# Side-chain replacements in a nanobody against an ArsR-type protein

A helical surface that mixes charged and nonpolar side chains poses a chemical problem: a binder must cover the nonpolar groups while leaving each charge with water or a suitable partner. The site examined here, on a bacterial HTH arsR-type domain-containing protein, sets tyrosine and methionine among arginines and a glutamate.

Target sequence: MTPRKYHHPNPDEISLPRVLAALSDPTRLEMICRLADGQEHDSLELADDLPRSTLTYHTRMLREAGMTWTRSEGRACLIRLRREDLDELFPGVLAAVLASADSREAQE

Starting nanobody (VHH) sequence: QLQLVESGGGLVQAGGSLRLSCTASGSTGLMGWFRQGPGKEREFVAVIFVSDGTTYYVDSVKGRFTISRDNAKNTLYLQMNSLKSEDTAVYYCAAGASLGSGFDYWGKGTRVTVSS

All structures and binding effects are computed, and none comes from experiment. Residues are numbered sequentially along each chain, without an antibody numbering scheme. Each candidate is made from and compared with the incumbent, the best design so far.

## The face opposite target Tyr57 and Arg60

Candidate 1 has serine in place of binder Phe49, which rests against target Arg60, Met61 and Glu64. Computed binding goes down sharply. No reliable complex emerges, plausibly because a small polar side chain cannot cover the surface that the ring buries.

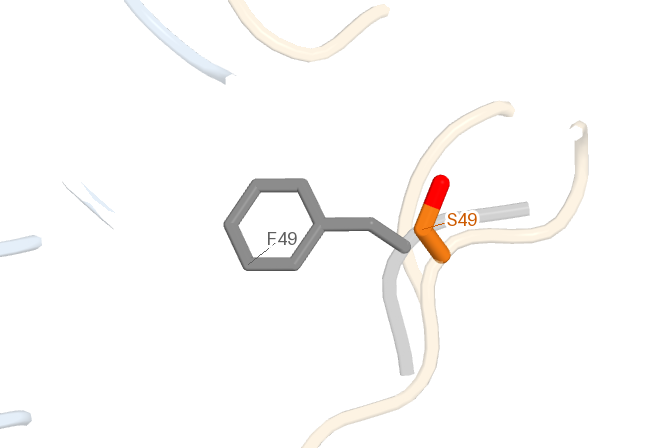
Serine in place of binder Phe49, with the old side chain gray and the new one orange; target residues, blue in the close-ups, are too distant to be drawn here. In every panel, a dashed line is a polar contact in that particular model; the text follows the consensus of the predictions, so the two can differ.

Candidate 2 puts leucine in place of binder Tyr56, which lies against target Thr56, Tyr57 and Arg60 and hydrogen bonds to that arginine. Predicted binding is greatly reduced, and the binder's placement becomes uncertain. Hydrophobicity alone appears insufficient, since leucine lacks both the flat ring and the hydroxyl.

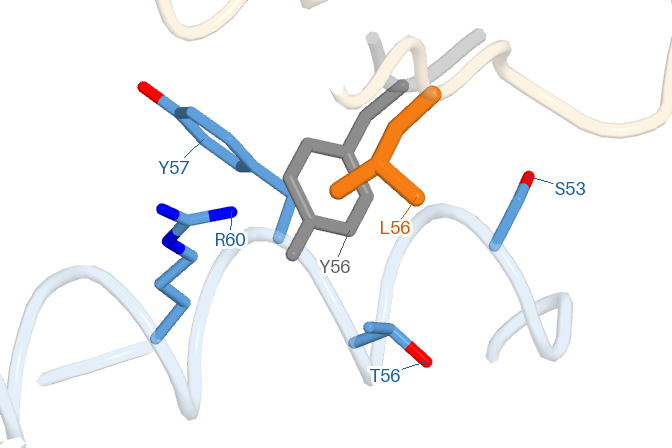
Leucine in place of binder Tyr56, with target Ser53, Thr56, Tyr57 and Arg60.

Candidate 3 combines isoleucine in place of binder Thr54, which grazes target Arg60, with lysine in place of binder Ala97, which has no persistent target contact. Computed binding goes up, and both replacements enter the incumbent. Ile54 lightly touches target Arg4 and Arg60, Lys97 finds no steady partner, and binder Phe49 loses its packing against target Glu64. These contacts do not explain the gain, and neither replacement can be credited alone.

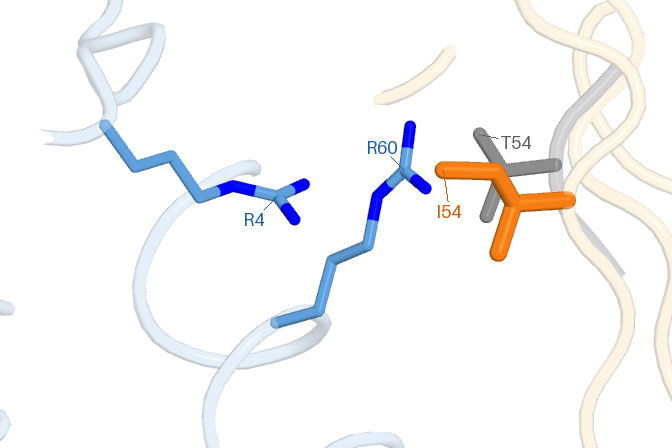
Isoleucine in place of binder Thr54, with target Arg4 and Arg60.

In candidate 4, methionine stands in place of binder Val47, which sits against target Tyr57. Computed binding drops steeply. No dependable binding mode is found, suggesting that the space beside the tyrosine is too tight for a longer side chain.

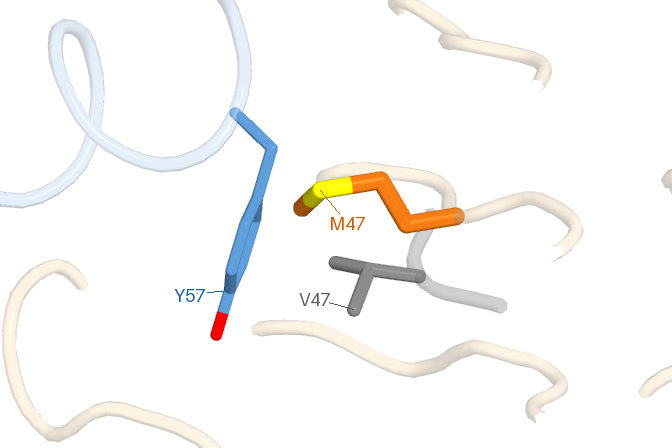
Methionine in place of binder Val47, with target Tyr57.

Candidate 5 has aspartate in place of both binder Phe49, now packed against target Arg60 and Met61, and binder Ile54, which brushes target Arg4 and Arg60. Predicted binding is much reduced, leaving the arrangement of the chains in doubt. Despite the nearby arginines, added negative charge apparently cannot repay the lost nonpolar surface.

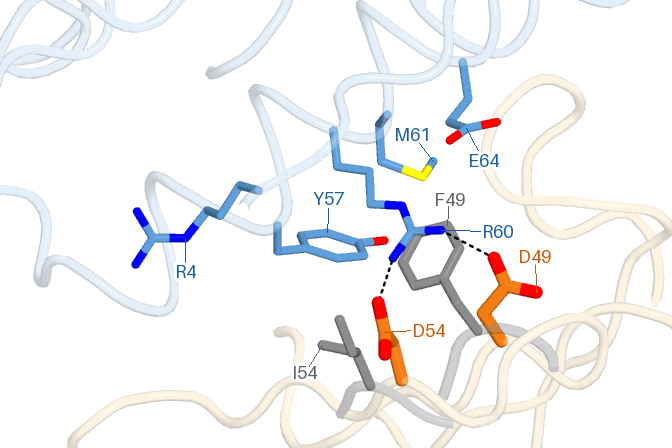
Aspartates in place of binder Phe49 and Ile54, with target Arg4, Tyr57, Arg60, Met61 and Glu64.

## The surface around target Arg18, Met61 and Glu64

Candidate 6 introduces arginine in place of Ser101, a residue of the binder's CDR3 loop that just reaches target Arg18 and Ala21. Computed binding falls far below the incumbent's. The complex is too uncertain for contacts to be assigned, but added bulk and repulsion from target Arg18 are both plausible causes.

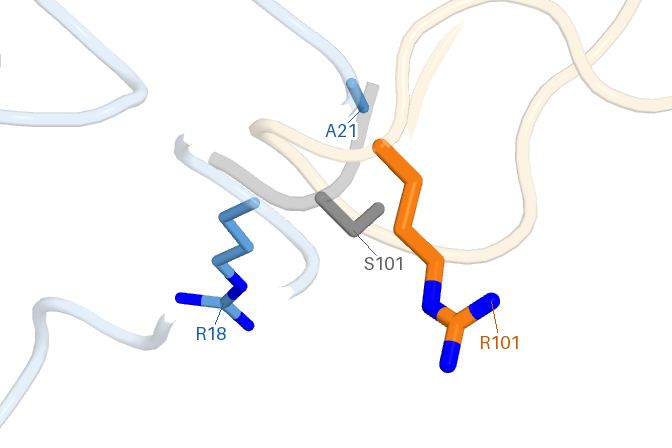
Arginine in place of binder Ser101, with target Arg18 and Ala21.

Candidate 7 carries tyrosine in place of binder Leu30, which contacts target Met61, and arginine in place of binder Val47, which contacts target Tyr57. Predicted binding is severely reduced, with no trustworthy docking. Either larger residue could crowd the interface, and the arginine may also bury a charge.

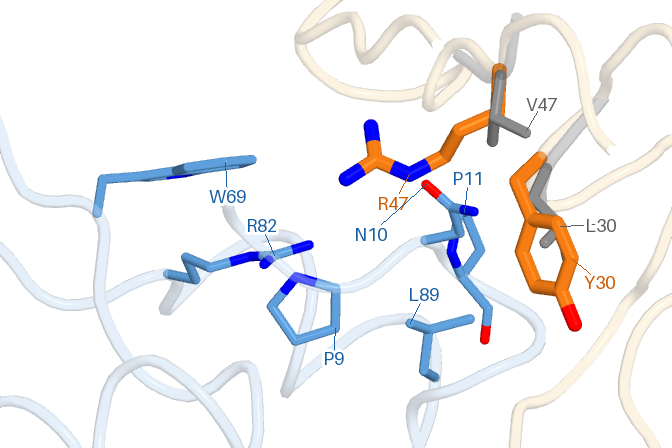
Arginine in place of binder Val47 and tyrosine in place of Leu30, with the old binder overlaid on the new pose near target Pro9, Asn10, Pro11, Trp69, Arg82 and Leu89.

Candidate 8 pairs proline in place of binder Phe49 with glutamine in place of binder Leu99. The phenylalanine covers target Arg60 and Met61, while the leucine lies along target Glu64. Computed binding goes down by a wide margin, and the binder has no well-defined position. Loss of the ring could suffice, as in candidate 1, although backbone strain from proline or the glutamine replacement may contribute.

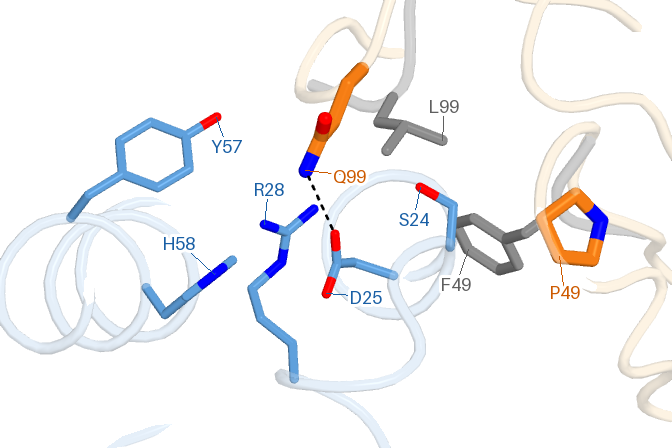
Proline in place of binder Phe49 and glutamine in place of Leu99, with the old binder overlaid on the new pose near target Ser24, Asp25, Arg28, Tyr57 and His58.

Candidate 9 has tryptophan in place of binder Ser101, at the fringe of target Arg18 and Ala21. Predicted binding is reduced. The indole settles against Arg18, but binder Leu99 loses its packing against target Glu64, so accommodating the large ring may shift the loop.

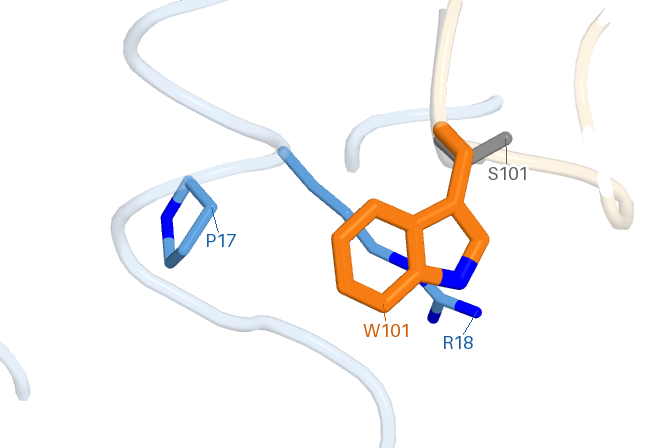
Tryptophan in place of binder Ser101, with target Pro17 and Arg18.

Candidate 10 puts glutamine in place of binder Gly100, which skims target Arg18, Glu64 and Ala65. Computed binding goes down. Gln100 leans on Arg18, while the hydrogen bond from binder Ser98 to that arginine disappears. The loop may depend on glycine's small size or backbone freedom.

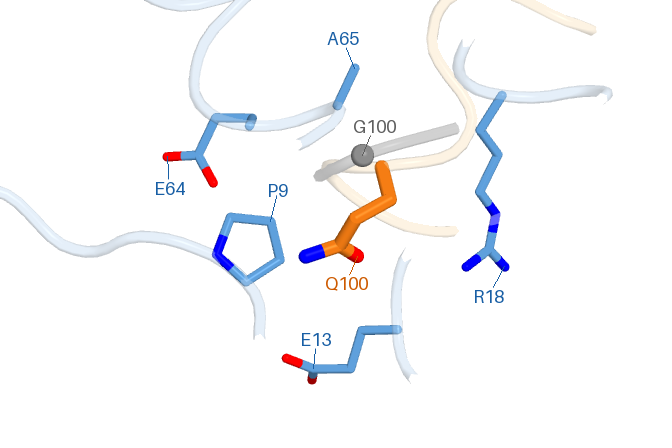
Glutamine in place of binder Gly100, with target Pro9, Glu13, Arg18, Glu64 and Ala65.

Candidate 11 combines alanine in place of binder Ser98, the hydrogen-bond partner of target Arg18, with aspartate in place of binder Gly102, which grazes target Met61. A large reduction in predicted binding follows, and no convincing complex is obtained. The missing hydroxyl, a charge beside the methionine, or both could be responsible.

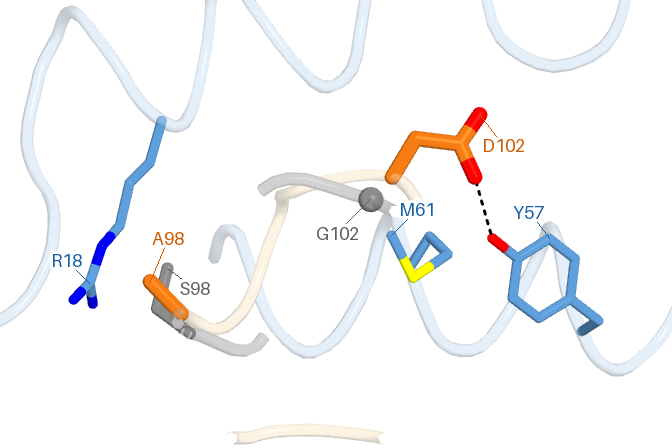
Aspartate in place of binder Gly102 and alanine in place of Ser98, with the old binder overlaid on the new pose near target Arg18, Tyr57 and Met61.

## The polar periphery

Candidate 12 has glutamine in place of binder Asp104, which makes no lasting contact with the target. Predicted binding is improved, and this candidate becomes the incumbent. Gln104 likewise lacks a steady partner, so direct contacts do not account for the result; an effect on loop shape or overall charge is possible.

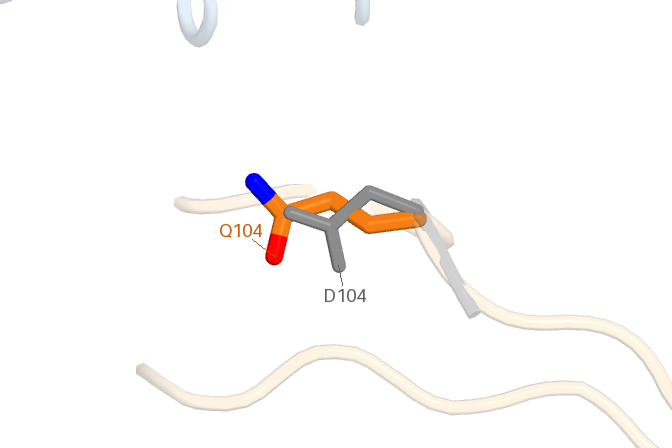
Glutamine in place of binder Asp104, with no target residue near enough to be drawn.

Candidate 13 introduces aspartate in place of both binder Ser51, which lightly touches target Arg60, and binder Ser98, which hydrogen bonds to target Arg18. Computed binding goes up, and both replacements are carried forward. Asp51 forms a salt bridge with Arg60 and Asp98 forms one with Arg18, although binder Phe103 gives up its packing against target Tyr57. Charge pairing probably underlies the gain, but each aspartate's share is unknown.

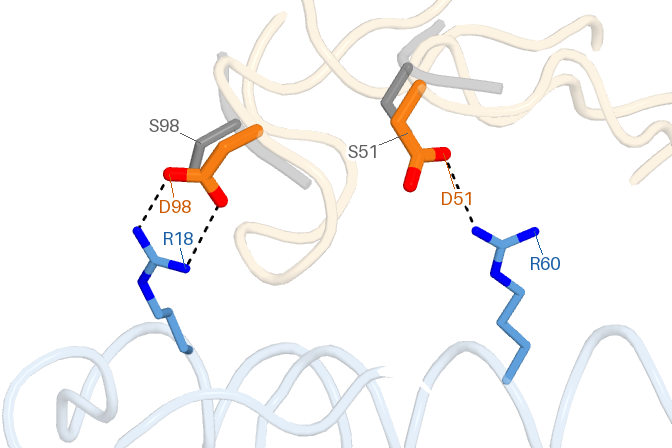
Aspartates in place of binder Ser98 and Ser51, with target Arg18 and Arg60.

In candidate 14, asparagine stands in place of binder Gly100, still in marginal contact with target Arg18, Glu64 and Ala65. The replacement reduces predicted binding. Asn100 rests on Arg18 and binder Asp59 gains a hydrogen bond to target Ser53, but the salt bridge from binder Asp51 to target Arg60 is lost. As with glutamine, a side chain here seems to disturb polar contacts elsewhere.

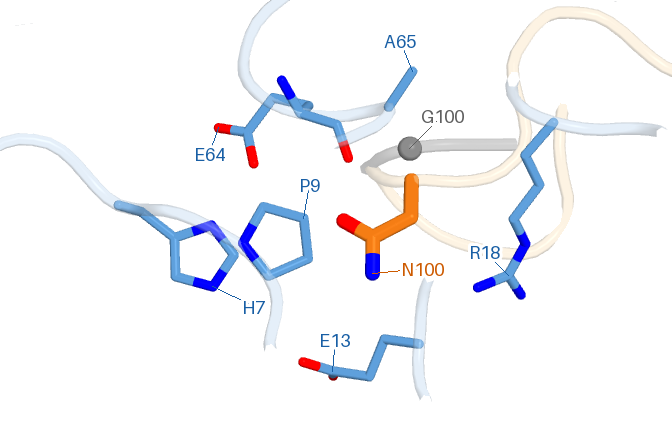
Asparagine in place of binder Gly100, with target His7, Pro9, Glu13, Arg18, Glu64 and Ala65.

Candidate 15 has threonine in place of binder Ser101, which brushes target Arg18 and Ala21. Predicted binding is essentially unchanged, and the incumbent keeps its serine. Thr101 makes the same faint contacts, suggesting that this position accepts small polar residues more readily than bulky ones.

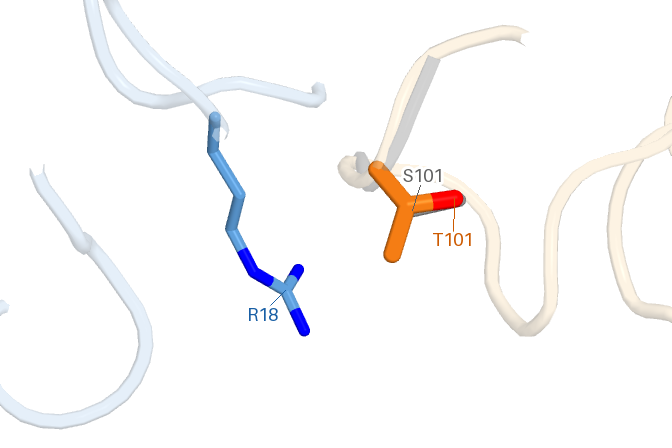
Threonine in place of binder Ser101, with target Arg18.

## The nonpolar patch and its borders

Candidate 16 carries tyrosine in place of binder Asp51, which pairs with target Arg60, and lysine in place of binder Tyr56, which covers target Thr56, Tyr57 and Arg60. Computed binding goes down steeply, and the binding mode is unresolved. Removing a salt bridge and the ring at 56 while adding positive charge near Arg60 offers several possible causes.

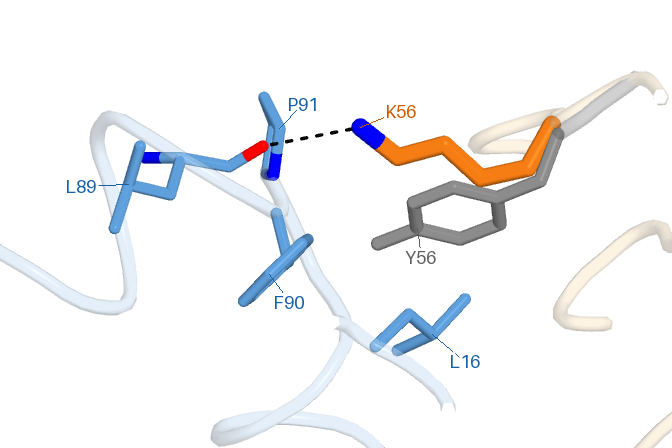
Lysine in place of binder Tyr56, with the old binder overlaid on the new pose near target Leu16, Leu89, Phe90 and Pro91.

Candidate 17 puts isoleucine in place of binder Leu30 and threonine in place of binder Leu99, leucines that contact target Met61 and Glu64, respectively. Computed binding stays about level, and neither replacement is retained. Both contacts persist, and Thr99 adds a hydrogen bond to Glu64. That bond may merely repay the cost of displacing water, or the two replacements may offset each other.

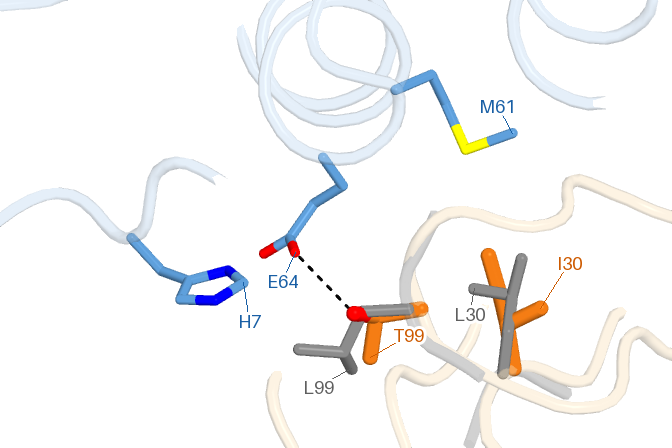
Threonine in place of binder Leu99 and isoleucine in place of Leu30, with target His7, Met61 and Glu64.

Candidate 18 combines phenylalanine in place of binder Tyr56, seated against target Thr56, Tyr57 and Arg60, with proline in place of binder Phe103, seated against target Met61. Predicted binding is greatly reduced. Phe56 preserves the tyrosine's packing, whereas Pro103 scarcely reaches Met61. This points toward lost packing or loop distortion from the proline, though a cost from removing the tyrosine hydroxyl cannot be excluded.

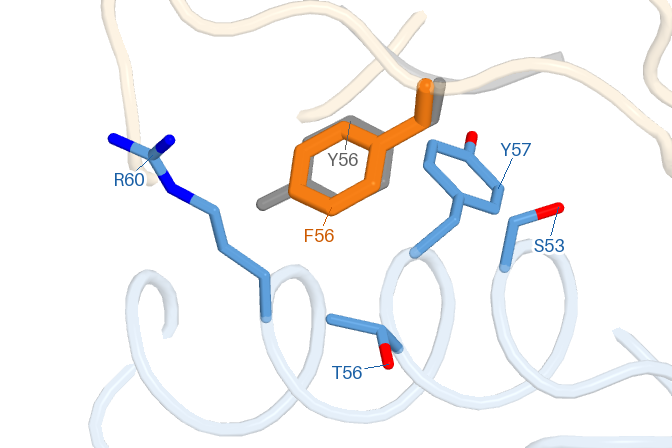
Phenylalanine in place of binder Tyr56, with target Ser53, Thr56, Tyr57 and Arg60.

Candidate 19 has isoleucine in place of binder Asp98, the salt-bridge partner of target Arg18, and serine in place of binder Gly102, which skims target Met61. Computed binding goes down sharply. Ile98 lies against Arg18 without pairing its charge, and Ser102 meets target Ala21. The lost salt bridge is a likely cause, but the loop may also need glycine at 102.

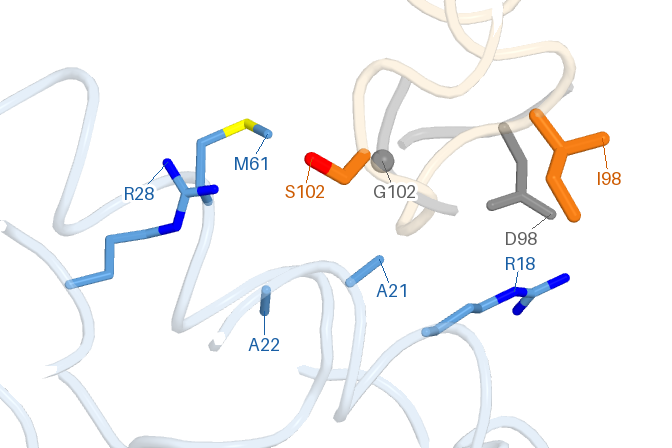
Serine in place of binder Gly102 and isoleucine in place of Asp98, with target Arg18, Ala21, Ala22, Arg28 and Met61.

## The whole interface

Candidate 13 is the best design overall, with a confidently modelled interface and predicted binding greatly improved over the start. It carries isoleucine in place of Thr54, lysine in place of Ala97, glutamine in place of Asp104, and aspartates in place of Ser51 and Ser98.

Final nanobody sequence: QLQLVESGGGLVQAGGSLRLSCTASGSTGLMGWFRQGPGKEREFVAVIFVDDGITYYVDSVKGRFTISRDNAKNTLYLQMNSLKSEDTAVYYCAAGKDLGSGFQYWGKGTRVTVSS

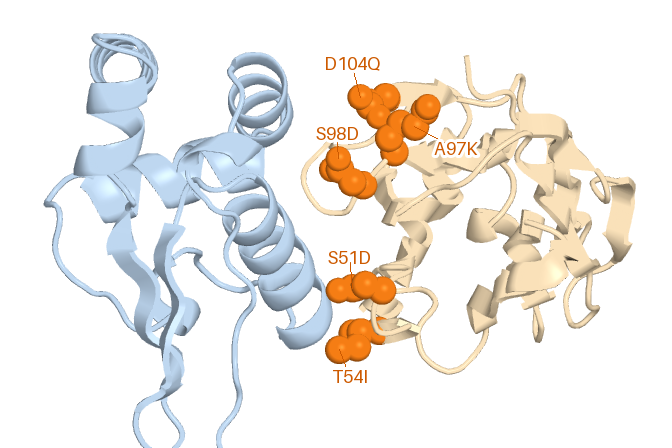
The whole final complex, with the target pale blue, the binder pale orange and the side chains that differ from the start as orange spheres.

The predictions favor a closely fitted nonpolar core. Aromatic rings at binder positions 49, 56 and 103 cover target Tyr57, Arg60 and Met61, supported by a compact valine at binder position 47 and leucine or isoleucine at 30. Binder Phe44, Tyr57 and Asp59 also make contacts, but their preferences are untested.

Around this core, the favored binder offers carboxylates to the target's arginines: Asp51 and Asp52 to Arg60, and Asp98 to Arg18. Its CDR3 is best served by leucine or possibly threonine at 99, glycine at 100 and perhaps 102, and serine or threonine at 101. Binder Gln104 and the combination of Ile54 and Lys97 are also favored, without a clear structural reason. The predictions argue against removing the core rings, lengthening binder residue 47, or putting bulky or positive side chains beside target Arg18, where a new contact can cost an existing one.